# Mutating a nanobody against a Campylobacter ABM domain-containing protein

The target is an ABM domain-containing protein from an unclassified Campylobacter.

Target sequence: MNEQISIVVITKPVNSDIKVVKEVIEKAVNSAFNEAGTLMYEWSINGDELHVIERYKDKEAVLAHIKNLASLVEELPKLGVTSKFYIYGEVGDEVKKLLEPRGAVFMSKIGGFIK

Starting nanobody, numbered sequentially along the chain: QVQLQESGGGLVQAGGSLRLSCAASGSIRDFIFMDWDRQAPGKQRELVATIDSDGDKYYADSVKGRFTISRDNAKNTVYLQMNSLKPEDTAVYYCNALGDYNEVFFKSYWGQGTQVTVSS

Folding the sequences together gives this model.
């Protein structure tokens, strides 16, 4: 059974200077790189629309990332306002309680694979 | 600006017990959860135990049945009772907490760590 979790977060609009956005992302990427259960953490931008696509070993890795990213709480608001927040996989009640009030949408898998 | 301070670490023989304390400089009542993590030399940090605001507790398989997490909201302190200690439990133990920053973001708090060394 696949325990991996994927997350997509979309920030729009991004009104901050691109240098500031890149500096914040660099800090977030460096922090996530050191997380044992964070398998993918990629940021992309098109105009004022910023995406991060994330993949975690399991639901415990998601919790670990939330705790770790929360150390950057003074930097993250500089990116902009989260407009879409999607979670793929079985994250459990603990993650749902944390993220559902913040607008997370929990998607049910209906097909596909990960090699 | 809550600060966390661990204490209670030290050297103990295998089979012994230690009690770690994590004192907060402010109220812990509203934290979403508080954790004990540990990191052995050359290893990655791992979760040991969690207690949430409802008092529900969760443990890593490696410590289940031997360690007990608890909290005292009046003293703003979280404890880790460690029994039947093994050399494999040797690590720096960190207290940490997750709380709300605002309606969107979380804030985490970390202690500086306390060394636990279990000799054979």
């Amino acid at each position: 059974m696949n325990e991996q979790i994927s997350i997509v977060v979309i920030t729009k609009p991004v009104n901050s200077d691109i240098k500031v956005v890149k500096e914040v992302i660099e800090k977030a990427v460096n922090s996530a790189f050191n997380e044992a259960g964070t398998l993918m953490y990629e940021w992309s931008i098109n105009g004022d629309e910023l995406h991060v696509i994330e993949r975690y070993k399991d639901k415990e890795a998601v919790l670990a990332h939330i705790k770790n990213l929360a150390s950057l709480v003074e930097e993250l608001p500089k990116l902009g306002v989260t407009s879409k927040f999607y979670i793929y996989g079985e994250v459990g009640d603990e993650v749902k309680k944390l993220l559902e009030p913040r607008g997370a949408v929990f998607m049910s898998k209906i097909g596909g694979f990960i090699k | 600006q809550v600060q966390l301070q661990e204490s209670g670490g030290g050297l103990v023989q295998a089979g012994g017990s230690l009690r770690l304390s994590c004192a907060a400089s402010g109220s812990i009542r509203d934290f979403i959860f508080m954790d004990w993590d540990r990191q052995a030399p050359g290893k990655q940090r791992e979760l040991v135990a969690t207690i949430d605001s409802d008092g529900d507790k969760y443990y890593a398989d490696s410590v289940k049945g031997r360690f007990t997490i608890s909290r005292d909201n009046a003293k703003n302190t979280v404890y880790l009772q460690m029994n039947s200690l093994k050399p494999e439990d040797t690590a720096v133990y960190y207290c940490n907490a997750l709380g709300d920053y605002n309606e969107v973001f979380f804030k985490s708090y970390w202690g500086q760590g306390t060394q636990v060394t279990v000799s054979s």

All structures and binding changes here are computed rather than measured.

## I32F

With I32F, the binder will likely engage the target better. This CDR1 position rests against target Leu98 before and after, and the larger ring may cover that leucine more fully. Elsewhere, binder Asn96 now meets target Lys67, and binder Ser108 gains a main-chain hydrogen bond with target Ala70. The variant becomes the incumbent.

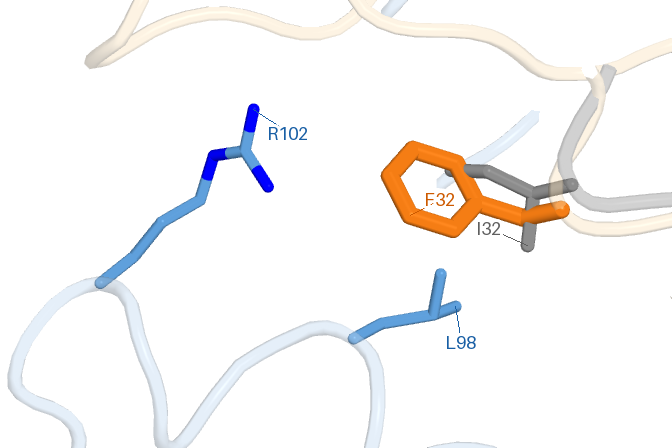
I32F beside target Leu98 and Arg102, with the old side chain gray, the new one orange and target residues blue. Throughout, dashed lines are the polar contacts of just the one model drawn; the discussion ignores those that don't recur across predictions.

## S108N

Here S108N is examined, and predicted binding is greatly diminished. In CDR3, Ser108 sits against target Lys67 and Ala70 and hydrogen-bonds along that helix, to the backbone and to Ser71. With asparagine, the complex has no reliable predicted structure. Probably the longer amide cannot fit where the small hydroxyl does, and serine stays.

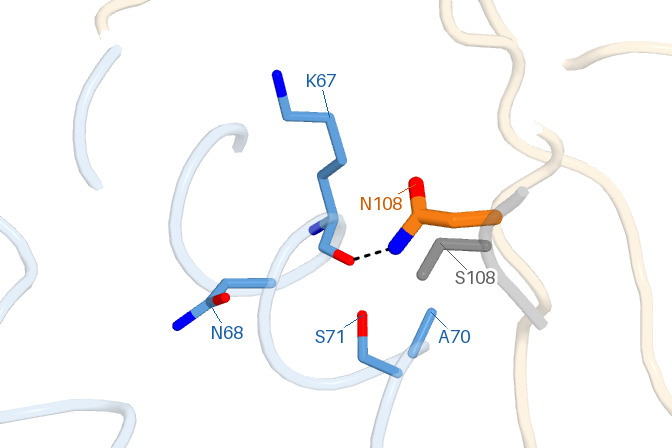
S108N with target Lys67, Asn68, Ala70 and Ser71.

## N96M/K107V

The binder with N96M/K107V is a stronger predicted hit than the incumbent and replaces it. Both CDR3 positions keep their partners, 96 against target Lys67 and 107 against target Val73. Methionine may suit the lysine's aliphatic stem, and valine is a natural neighbour for another valine, but their contributions cannot be separated.

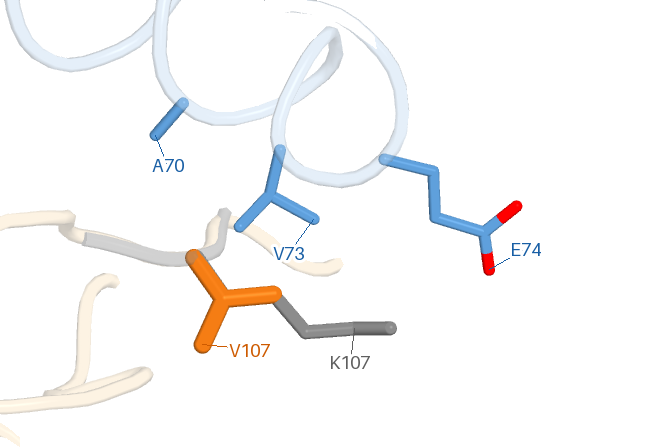
K107V with target Ala70, Val73 and Glu74.

## D35W/D54W/V104W

Predicted affinity after D35W/D54W/V104W stands far below the incumbent's. Binder Asp35 in CDR1 and Asp54 in CDR2 form salt bridges with target Lys67 and Lys97 respectively, while binder Val104 has a backbone hydrogen bond to target Arg102. The variant cannot be placed with confidence and is dropped. Lost charge pairing, excess bulk or both could be responsible.

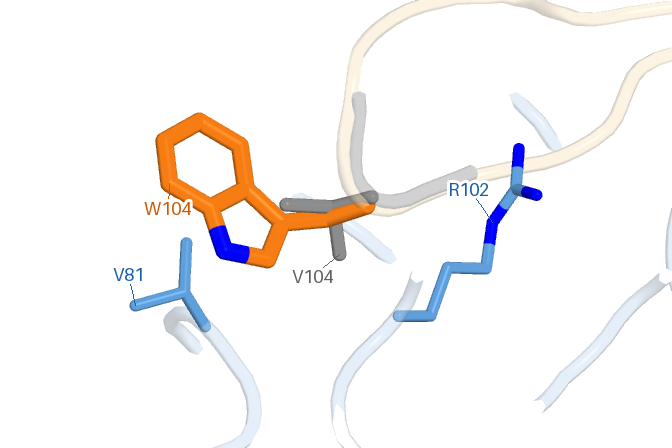
V104W with target Val81 and Arg102.

## D52I/F106E

In the predictions, D52I/F106E is a major setback. Removing Asp52 from CDR2 ought to relieve repulsion from target Glu94. However, Phe106 in CDR3 lies among target Ile66, Leu98, Leu99 and Arg102, and a carboxylate would probably be costly to bury in that largely nonpolar patch. No convincing complex emerges, and the incumbent stands.

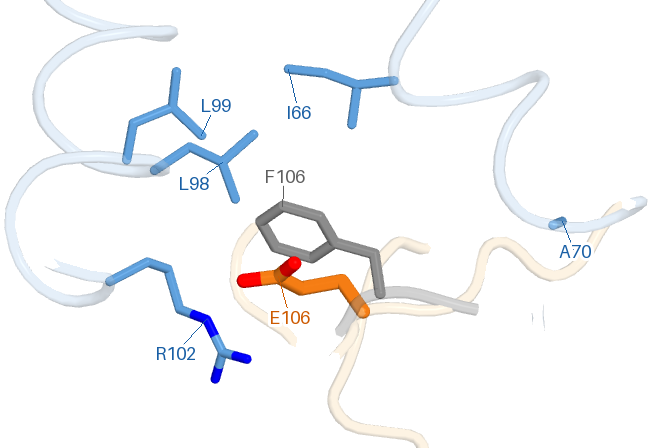
F106E with target Ile66, Leu98, Leu99 and Arg102.

## D100T/Y101N/F106Y

Variant D100T/Y101N/F106Y is modelled as a badly compromised binder. It removes the charge that pairs binder Asp100 with target Arg102, takes away the Tyr101 ring lying on target Val73, and brings a hydroxyl to the nonpolar patch around binder position 106. The new contacts are uncertain, any of these changes could be at fault, and none is kept.

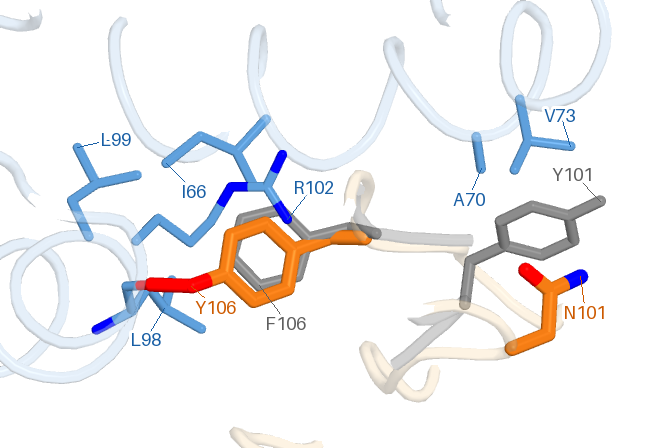
F106Y and Y101N with target Ile66, Val73, Leu98, Leu99 and Arg102.

## D54S/F106P

If the binder takes on D54S/F106P, its engagement will likely be severely impaired. Serine cannot replace the salt bridge to target Lys97, and proline gives up the ring against target Ile66, Leu98 and Leu99 while possibly distorting CDR3. The variant has no dependable binding geometry and is set aside.

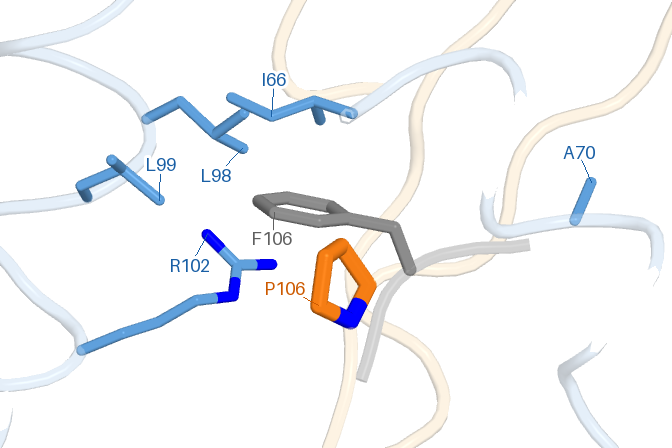
F106P with target Ile66, Leu98, Leu99 and Arg102.

## D35N/S108P

Next comes D35N/S108P, which sharply diminishes computed binding. Asparagine neutralizes a charge partner of target Lys67, and proline lacks both the hydroxyl and the backbone NH that serine can offer the target helix. Either loss might explain why the binder finds no clear position, and the incumbent is unchanged.

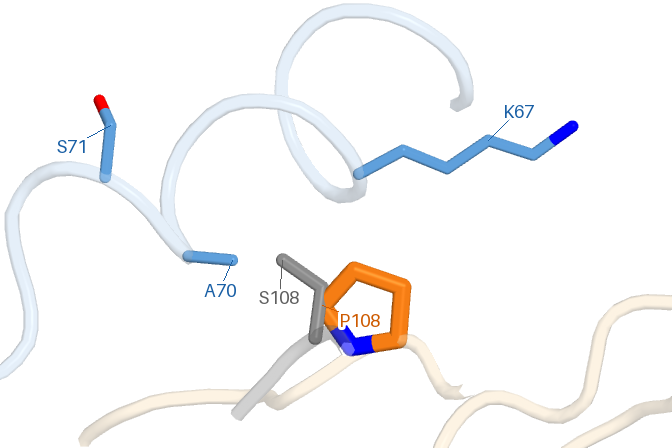
S108P with target Lys67, Ala70 and Ser71.

## F106I/S108R

The binder with F106I/S108R is a far weaker predicted hit, and is discarded without a trustworthy model of its contacts. Isoleucine keeps position 106 hydrophobic near target Leu98, though with a branched shape. Arginine is much larger than the serine tucked against target Ala70. Given S108N, crowding at 108 is plausible, so isoleucine itself cannot be judged.

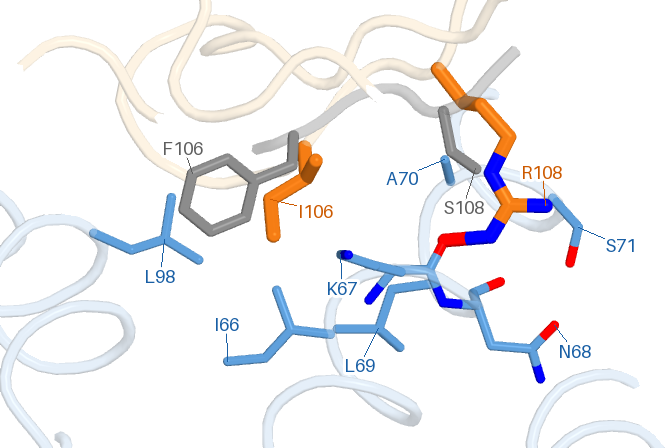
F106I and S108R with target Ile66, Lys67, Ala70, Ser71 and Leu98.

## Y101W/N102T

Computed affinity after Y101W/N102T falls far below the incumbent's. Binder Trp101 still lies on target Val73, but Thr102 only grazes target Arg102, to which Asn102 makes a backbone hydrogen bond. A new salt bridge from binder Asp56 to target Lys97 apparently does not compensate. The lost bond may matter, as may the larger ring, and neither mutation is retained.

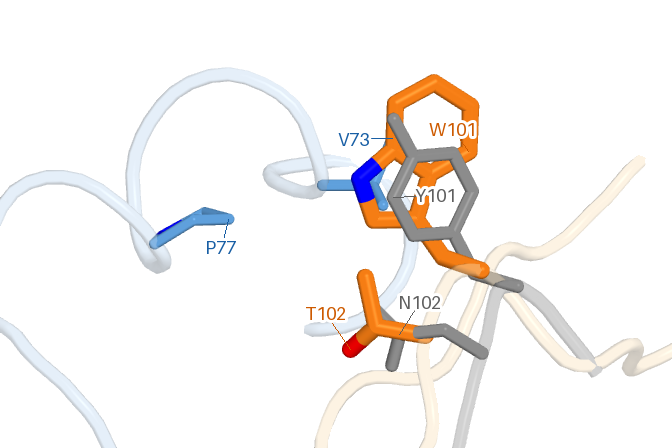
Y101W and N102T with target Val73 and Pro77.

## D56S/F106L

D56S/F106L is a predicted improvement and becomes the incumbent. Position 56 in CDR2 has no lasting target contact with either side chain. Leu106 keeps touching target Arg102 but gives up the phenylalanine's contacts with target Ile66, Leu98 and Leu99. The contacts do not explain this gain.

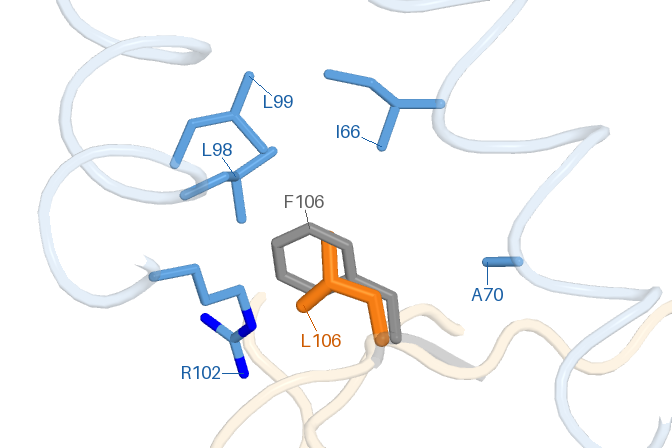
F106L with target Ile66, Leu98, Leu99 and Arg102.

## D35I/D100E

Variant D35I/D100E behaves computationally as a much poorer binder and is rejected. Isoleucine cannot form the salt bridge to target Lys67. Glutamate keeps the charge that pairs with target Arg102, but its extra methylene may misplace it. With no reliable complex to inspect, both explanations remain open.

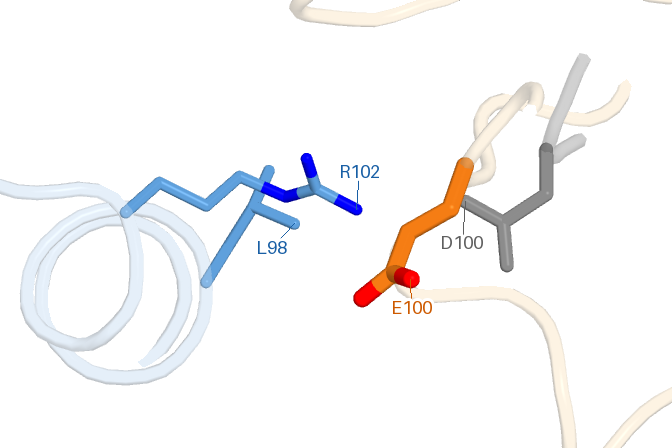
D100E with target Leu98 and Arg102.

## F33L/D52T/F105Y

With F33L/D52T/F105Y, engagement will likely be enhanced, and all three mutations are carried forward. Leu33 in CDR1 keeps target Lys67 but lets go of target Leu63, while position 52 makes no persistent contact before or after. Tyr105 in CDR3 adds target Val73 to its contacts with Leu76 and Pro77.

The surroundings of target Lys67 also rearrange: binder Asp35 and Leu98 now press against it, while the salt bridge from binder Asp37 and the contact from binder Trp110 disappear. The gain could reflect this repacking or the tyrosine's wider coverage.

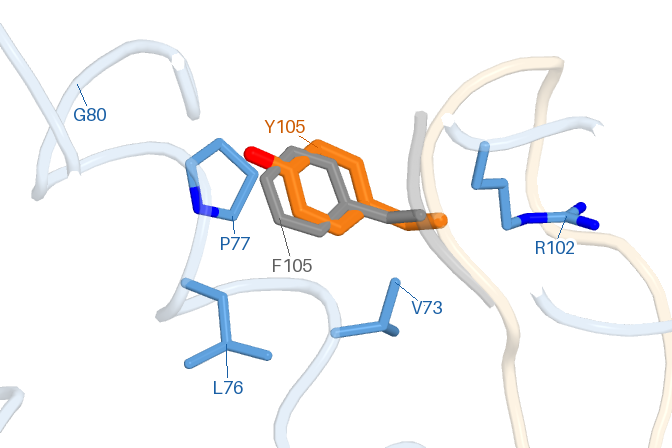
F105Y with target Val73, Leu76 and Pro77.

## D100S/L106F

Here D100S/L106F is examined, and modelled binding drops steeply. The salt bridge from binder position 100 to target Arg102 becomes a hydrogen bond, while Phe106 regains target Ile66, Leu98 and Leu99. Elsewhere, binder Gln44, Leu98 and Tyr105 lose contact with target Ala36, Leu98 and Val73 respectively. Since earlier incumbents accommodate Phe106, the missing charge is a reasonable suspect, though it is not isolated. The incumbent stays.

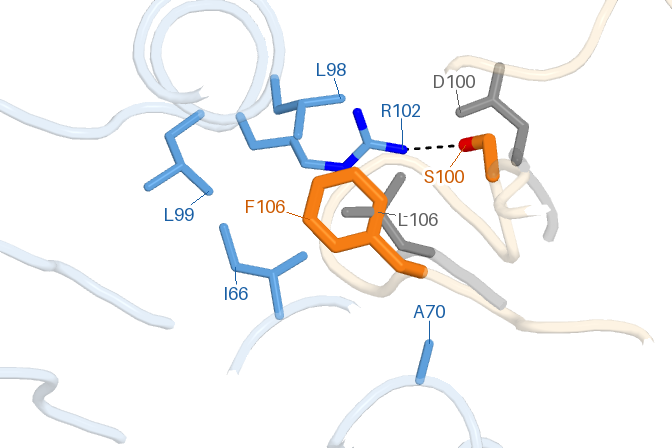
L106F and D100S with target Ile66, Leu98, Leu99 and Arg102.

## L33H/Y101K/Y105Q

The binder with L33H/Y101K/Y105Q is expected to be a far weaker hit than the incumbent. More polar side chains replace the leucine against target Lys67 and the rings covering target Val73, Leu76 and Pro77. That nonpolar surface is probably poorly served by lysine and glutamine. No credible arrangement results, and the variant is dropped.

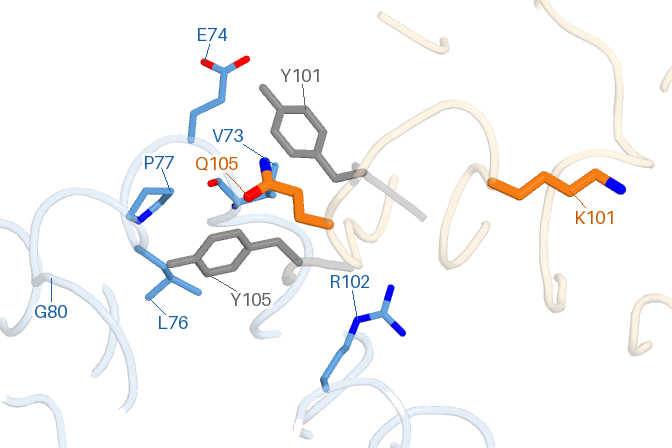
Y105Q and Y101K, laid onto the earlier design's pose, with target Val73, Glu74, Leu76 and Pro77.

## Y101H/S108D

Predicted affinity after Y101H/S108D lies far below the incumbent's, so neither mutation is adopted. Histidine offers target Val73 a smaller, more polar ring, and aspartate would put a charge where serine hydrogen-bonds to the target backbone at Lys67, Ala70 and Ser71. The new geometry is unresolved, but the result fits a need for serine at 108.

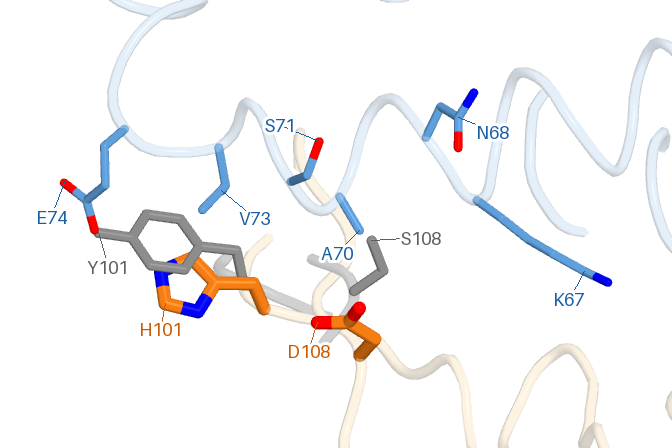
S108D and Y101H with target Lys67, Ala70, Ser71 and Val73.

## The final design and what the target wants

The best design carries I32F/F33L/D52T/D56S/N96M/F105Y/F106L/K107V. It is predicted to bind far better than the starting nanobody, with a confidently modelled interface.

Final sequence: QVQLQESGGGLVQAGGSLRLSCAASGSIRDFFLMDWDRQAPGKQRELVATITSDGSKYYADSVKGRFTISRDNAKNTVYLQMNSLKPEDTAVYYCMALGDYNEVYLVSYWGQGTQVTVSS

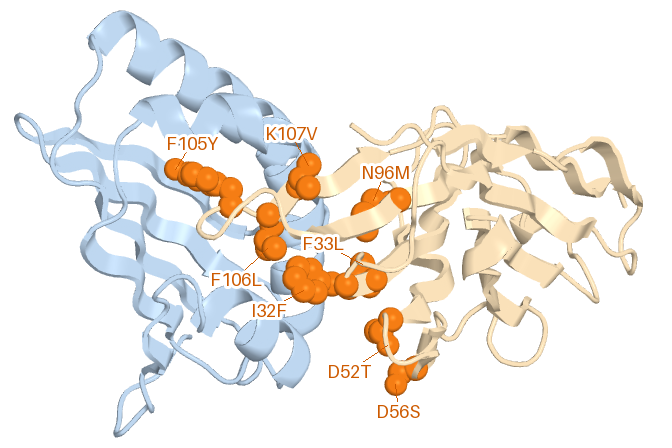
The final complex, with the target pale blue, the binder pale orange and side chains that differ from the start as orange spheres.

The predictions favor an interface carried mainly by CDR3, with support from CDR1. The clearest preference is for a small hydroxyl at binder position 108, against the target helix from Lys67 to Ser71. Asparagine alone is very damaging there, and variants containing proline, arginine or aspartate fare similarly.

They also favor keeping binder Asp35 opposite target Lys67 and binder Asp100 opposite target Arg102, along with the backbone hydrogen bonds from binder Asn102 and Val104 to that arginine. Every variant altering these positions does much worse, although always with other mutations present.

Around these polar contacts, the favored side chains are hydrophobic or aromatic. Binder Phe32 covers target Leu98, binder Leu33, Met96 and Leu98 surround target Lys67, and binder Tyr101, Tyr105 and Val107 share the target patch of Val73, Leu76 and Pro77. At binder position 106, leucine suffices despite touching less of the target than phenylalanine.

The predictions argue against enlarging Ser108, disturbing the aspartates at 35 and 100, or putting charged or strongly polar residues at 101, 105 and 106. The modelled gains come in variants that adjust nonpolar packing while leaving those central polar residues in place.